Nanobody mutations against a Bacillus cereus group 5'-nucleotidase

A methionine ends the target chain shown here, just past a helix, on a surface where lysines lie among hydrophobic residues. The target is a 5'-nucleotidase from the Bacillus cereus group, possibly a single domain of it, and the binder is a 113-residue nanobody, numbered sequentially along its chain. However plausible they look, all structures and binding effects here are computed rather than measured.

Target sequence: MHNWKVTGVDTHSSEHKAVVDLVNKGILEIPKTEDGKYTNIASINTKDAITKEEIVALSQKVNINPNQFNHVKTKGEFYKKLNKIIEKM

Starting nanobody: DVQLQASGGGSVQAGGSLRLSCVASQNVEDFYLMGWYRQVPGSQRERVALIMKNSIKYAGSVEGRFTISRDNAKNSIYLQMNNLKPEDSAVYYCRAIRRGQYWGQGTQVTVSS

In silico complex, binder last:
Amino acid sequence: MHNWKVTGVDTHSSEHKAVVDLVNKGILEIPKTEDGKYTNIASINTKDAITKEEIVALSQKVNINPNQFNHVKTKGEFYKKLNKIIEKM
Amino acid sequence: DVQLQASGGGSVQAGGSLRLSCVASQNVEDFYLMGWYRQVPGSQRERVALIMKNSIKYAGSVEGRFTISRDNAKNSIYLQMNNLKPEDSAVYYCRAIRRGQYWGQGTQVTVSS
């Protein structure tokens, strides 16, 4: 995939920055649009609910206890906190 | 399951250069984060440089003098240390994170004035 964007917040928000940072770090994978051959513009929506499965998967990638995220509800909240913890590593 | 082997330390006069190497037992591109940390006796380890897929960070005290790099073919990361100062004297450790965290053994860097 070549092009992607963050939705749900404006480009200057801390959640937008966190998503971009996590993708650049290689922690968060850009979602694929489906057509079987190649990707189109994909998006990450910060207002989407975060699943426990994604919290565990990403936390394990970077050796963080998933319980630190018991309070987050959206992808934006999760990615913001995750990125902040990684920055302190 | 992952082993990191740090090397390249030594003694050098102020203004000199050293290159640290850290060889991993697995492909370095599989780690989400690798980096160099340093520690003087009686202090906590401090971050020196981190390398991620498309992101590099340096401590302010080394920026412009140190360069972290990765060589996937040799399963290694490096720390090129130029214009060394006595304050850079420490034991240097490499670190890697992939589903767990791993540390190499330290390599001593001593910079004399």

The starting design has no reliably modelled position on the target. It serves as the running best until a variant improves on it.

K53R in CDR2, when placed in the running best, shifts predicted binding unfavorably. The mutation keeps the positive charge but trades an amine for a broader guanidinium group. Neither design docks convincingly, so no contacts explain the drop.

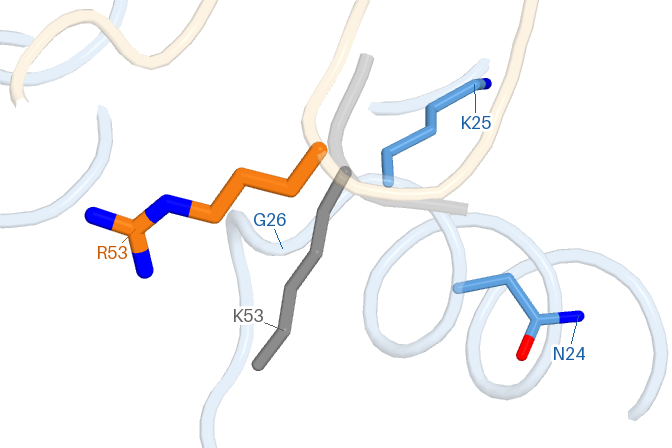
K53R near target N24, K25 and G26, with the old side chain in gray, the new one in orange and target residues in blue. Each close-up shows one of several predicted models, with close polar atoms joined by dashes; only those that persist from model to model count as bonds in the text.

Basically, R95D pushes predicted binding downward. It reverses a charge at the base of CDR3, but the placement is uncertain both before and after, and the cause stays open.

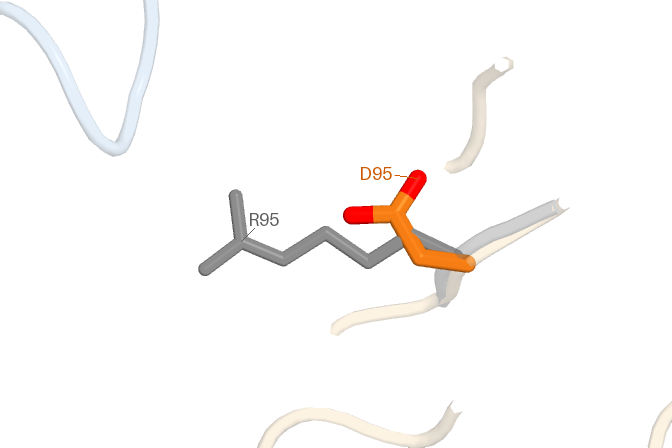
R95D, with the old binder laid onto the new pose and no target residue close enough to draw.

The binder bearing I97W is predicted to engage the target less tightly than the running best does. A large aromatic ring replaces a compact branched side chain in CDR3. Again there is no dependable complex from which to read a reason.

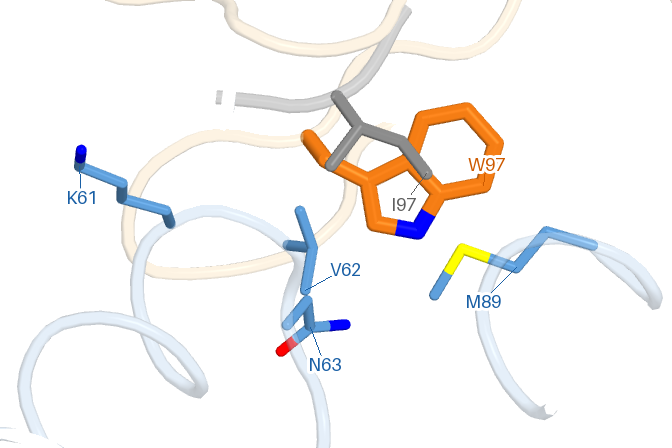
I97W with target K61, V62, N63 and M89.

The binder bearing K57I, in CDR2, outperforms the running best in the prediction. A defined pose now appears, with I57 resting against target E87. Isoleucine can pack on the carbon stem of a glutamate, though shedding a positive charge beside a lysine-rich surface may matter more. K57I is carried forward.

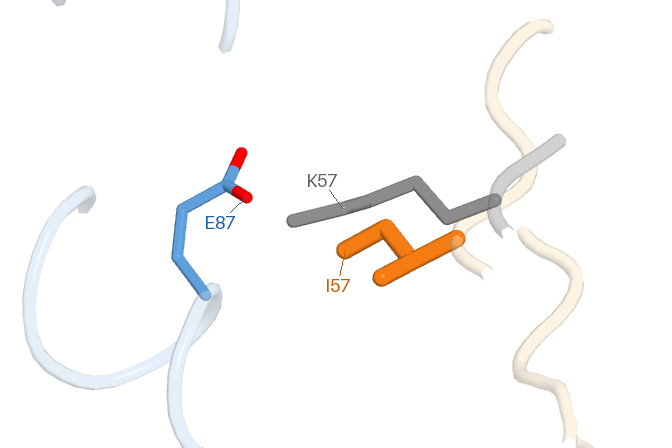
K57I with target E87.

K53R, when placed in this new running best, shifts predicted binding sharply for the worse. Binder K53 lies against target G26 and makes a backbone-to-backbone hydrogen bond with target K25. With arginine, the model no longer settles on a pose. Arginine could in principle make the same backbone bond, so the contacts do not account for the loss.

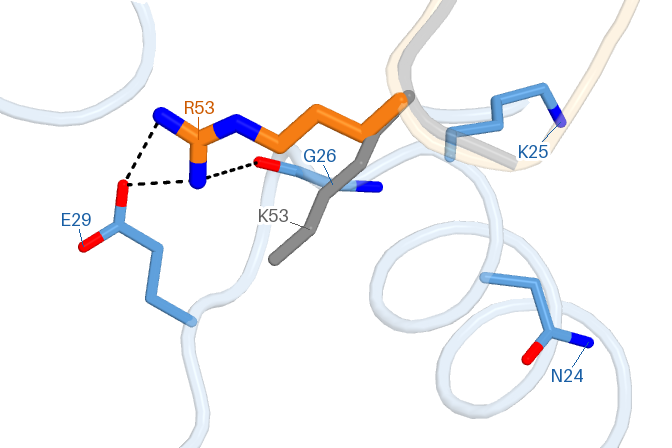
K53R with target N24, K25, G26 and E29.

Basically, I97A pushes predicted binding far downward. Binder I97 packs against target V62, a pairing of two branched hydrophobic side chains, and with alanine the docking becomes uncertain. A methyl group is probably too short to cover the valine.

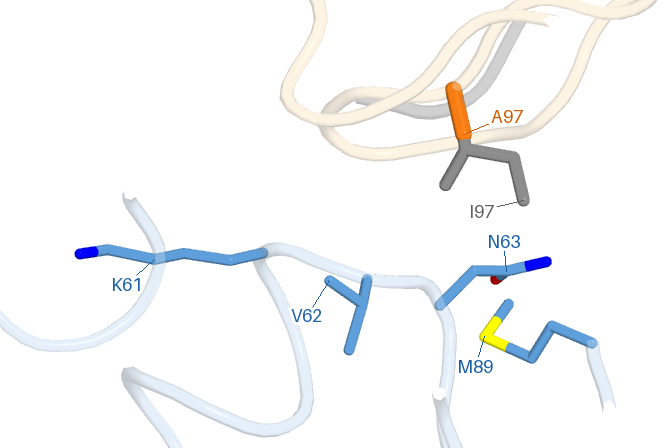
I97A laid onto the earlier design's pose, with target K61, V62, N63 and M89.

The binder bearing L50G is expected to engage the target far less tightly than the running best does. L50, in CDR2, only grazes target I86 and M89, yet the glycine variant has no trustworthy pose. Such light contacts hardly explain so large a fall. Glycine may leave a gap or loosen the strand that supports the loop.

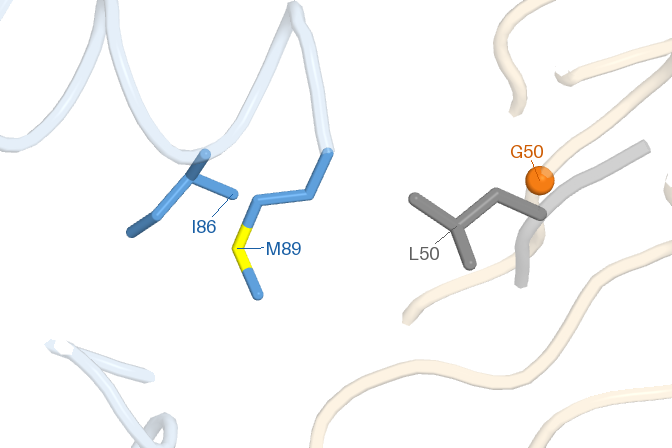
L50G with target I86 and M89.

The binder bearing I97H falls far short of the running best in the prediction. The packing on target V62 goes, along with any clear placement. Histidine is flat and polar, and with alanine and tryptophan also losing here, the position seems to favor the size and aliphatic shape of isoleucine.

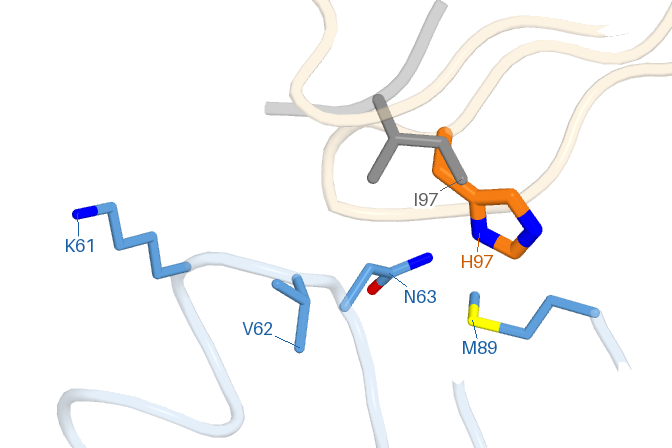
I97H with target K61, V62, N63 and M89.

R99Y in CDR3, when placed in the running best, shifts predicted binding strongly in the favorable direction. Binder R99 offers only a backbone-to-backbone hydrogen bond with target K61. Y99 keeps that bond and also packs against Q60 and K61. The ring likely gives their long side chains a broad face to lie on, while removing a positive charge next to the lysine. R99Y joins K57I in the running best.

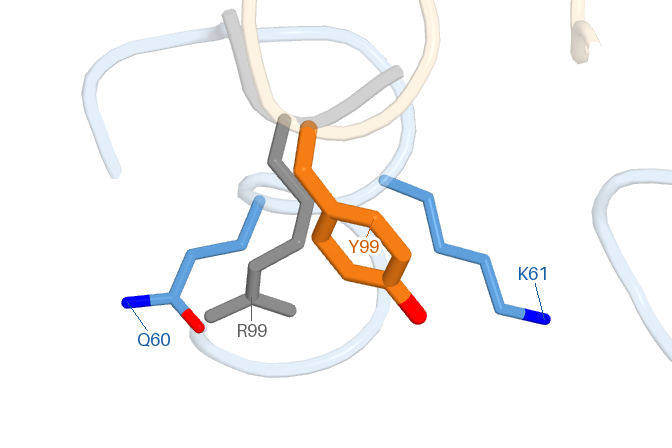
R99Y with target Q60 and K61.

Basically, I57P pushes predicted binding neither up nor down. Proline gives up the packing on target E87 and has no persistent contact of its own, while binder framework residue R47 gains a hydrogen bond to the backbone of target M89. The new bond may offset the loss, or the earlier gain may have come mostly from removing lysine. I57 stays.

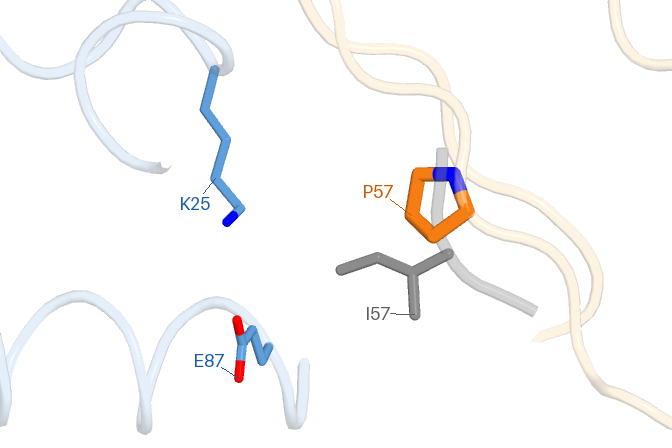
I57P with target K25 and E87.

The binder bearing K53R, now alongside I57 and Y99, is predicted to engage the target about as tightly as the running best does. R53 retains the backbone bond with target K25 and the packing on G26, and adds a salt bridge to E29. That brings no net gain, perhaps because an exposed ion pair competes with water. The firmer CDR3 contact may be why arginine is tolerated this time. K53 stays.

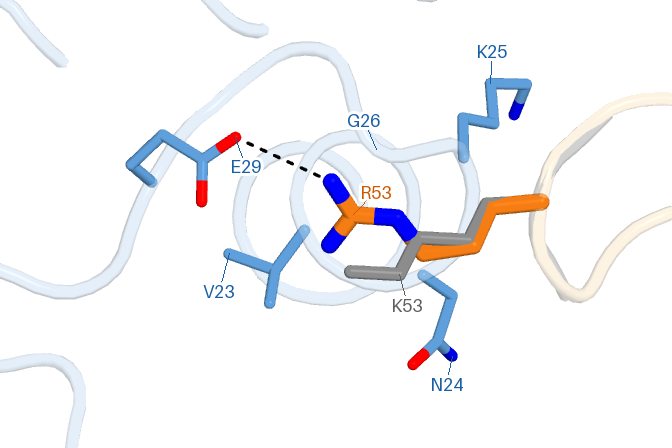
K53R with target V23, N24, K25, G26 and E29.

The binder bearing Y32E, in CDR1, badly underperforms the running best in the prediction. Binder Y32 packs against both I27 and K61 of the target, and with glutamate no credible pose remains. An acid might seem a natural partner for K61, but it probably makes a poor cover for the hydrophobic I27.

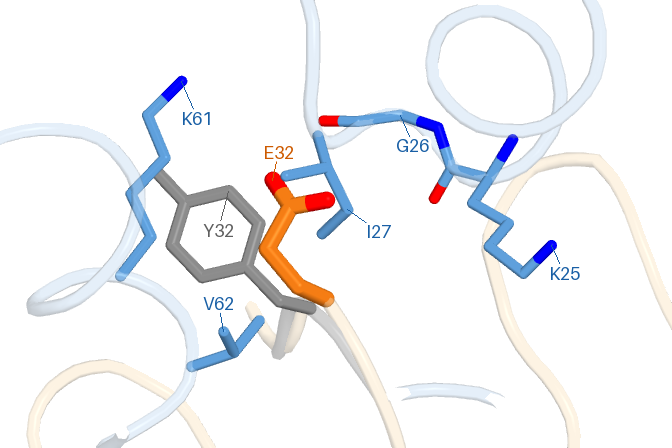
Y32E laid onto the earlier design's pose, with target K25, G26, I27, K61 and V62.

Y32T, when placed in the running best, shifts predicted binding unfavorably. Threonine still touches target I27 and K61 and adds a hydrogen bond to the K61 backbone, and binder L50 now packs on target M89. However, binder Y99 loses its own backbone bond with K61. The smaller neutral residue seems to preserve the pose while seating CDR3 less well than tyrosine does.

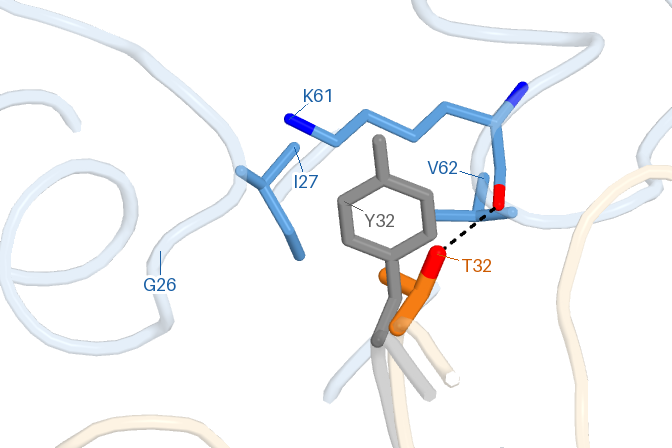
Y32T with target G26, I27, K61 and V62.

Basically, K53N pushes predicted binding steeply downward. Asparagine stays against target G26, but the backbone bond with K25 disappears, and binder Y32 loses its packing on target I27. This suggests that the side chain at 53 influences how both CDR2 and neighboring CDR1 sit.

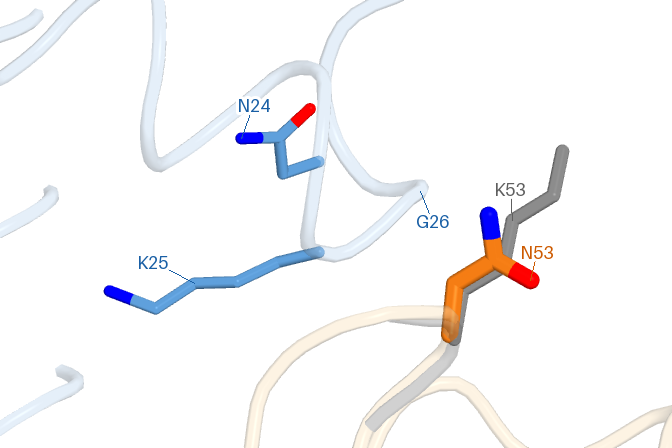
K53N with target N24, K25 and G26.

The binder bearing Y99L is expected to engage the target less tightly than the running best does. Leucine keeps the backbone bond with target K61 and the packing on Q60, but no longer packs on K61. Since leucine is also uncharged, the advantage of tyrosine probably includes the reach of its ring across both residues.

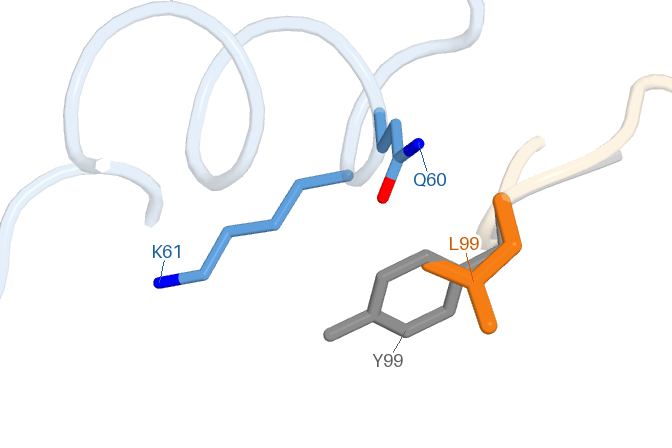
Y99L with target Q60 and K61.

The binder bearing L50R outperforms the running best in the prediction. In place of leucine's faint contacts with target I86 and M89, arginine sits near target K25, a like-charge pairing that cannot itself explain a gain. Elsewhere, binder M52 gains packing on target I27 and I86, and binder R47 gains a hydrogen bond to the M89 backbone. Binder Y37 loses its bond to that backbone, and I57 leaves target E87. The benefit probably comes from this reseating of the interface. L50R is carried forward.

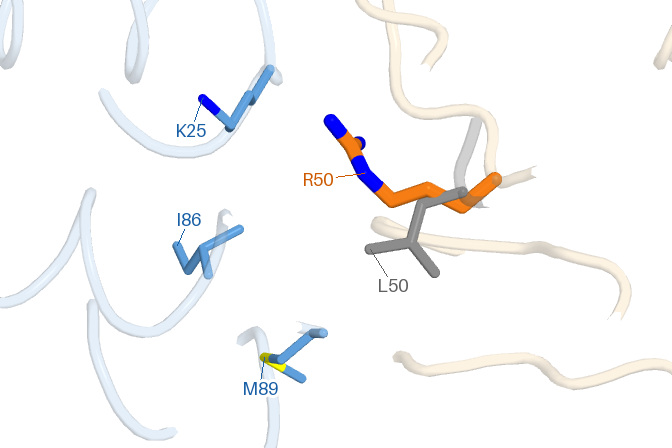
L50R with target K25, I86 and M89.

The best design overall carries L50R, K57I and R99Y. It is predicted to bind far better than the start, and its modelled interface is confident.

Final nanobody: DVQLQASGGGSVQAGGSLRLSCVASQNVEDFYLMGWYRQVPGSQRERVARIMKNSIIYAGSVEGRFTISRDNAKNSIYLQMNNLKPEDSAVYYCRAIRYGQYWGQGTQVTVSS

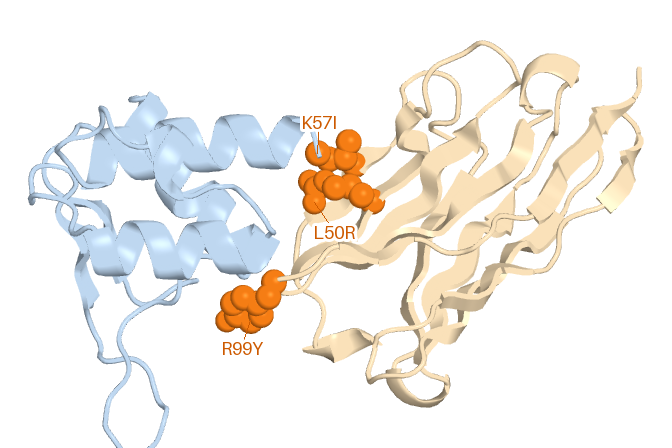
The whole final complex, with the target in pale blue, the binder in pale orange and side chains that differ from the start as orange spheres.

The predictions favor a binder that covers this target's hydrophobic residues and hydrogen bonds to its exposed backbone. Around target Q60, K61 and V62, they favor an aromatic ring at binder position 99, with a backbone bond to K61, and a branched aliphatic side chain at 97. Tyrosine at binder position 32 spans target K61 and I27.

In the final model, binder M52 covers target K25, I27 and I86, K53 lies against G26, S55 packs on K25, and N54 pairs backbones with N24. At the end of the target chain, binder L33 and Y37 pack on M89, while R47 bonds to the backbone of E87 and M89. Of these, only position 53 is varied, and nothing tried beats lysine. Arginine is favored at 50, apparently indirectly, and either isoleucine or proline serves at 57.

The predictions argue against glycine at 50, asparagine at 53, glutamate or threonine at 32, alanine, histidine or tryptophan at 97, and arginine or leucine at 99. Lysine at 57 and aspartate at 95 also fare worse, though without a clear pose. Charge matching alone is a poor guide here: the added salt bridge to E29 brings no predicted gain, whereas extra packing accompanies each improvement.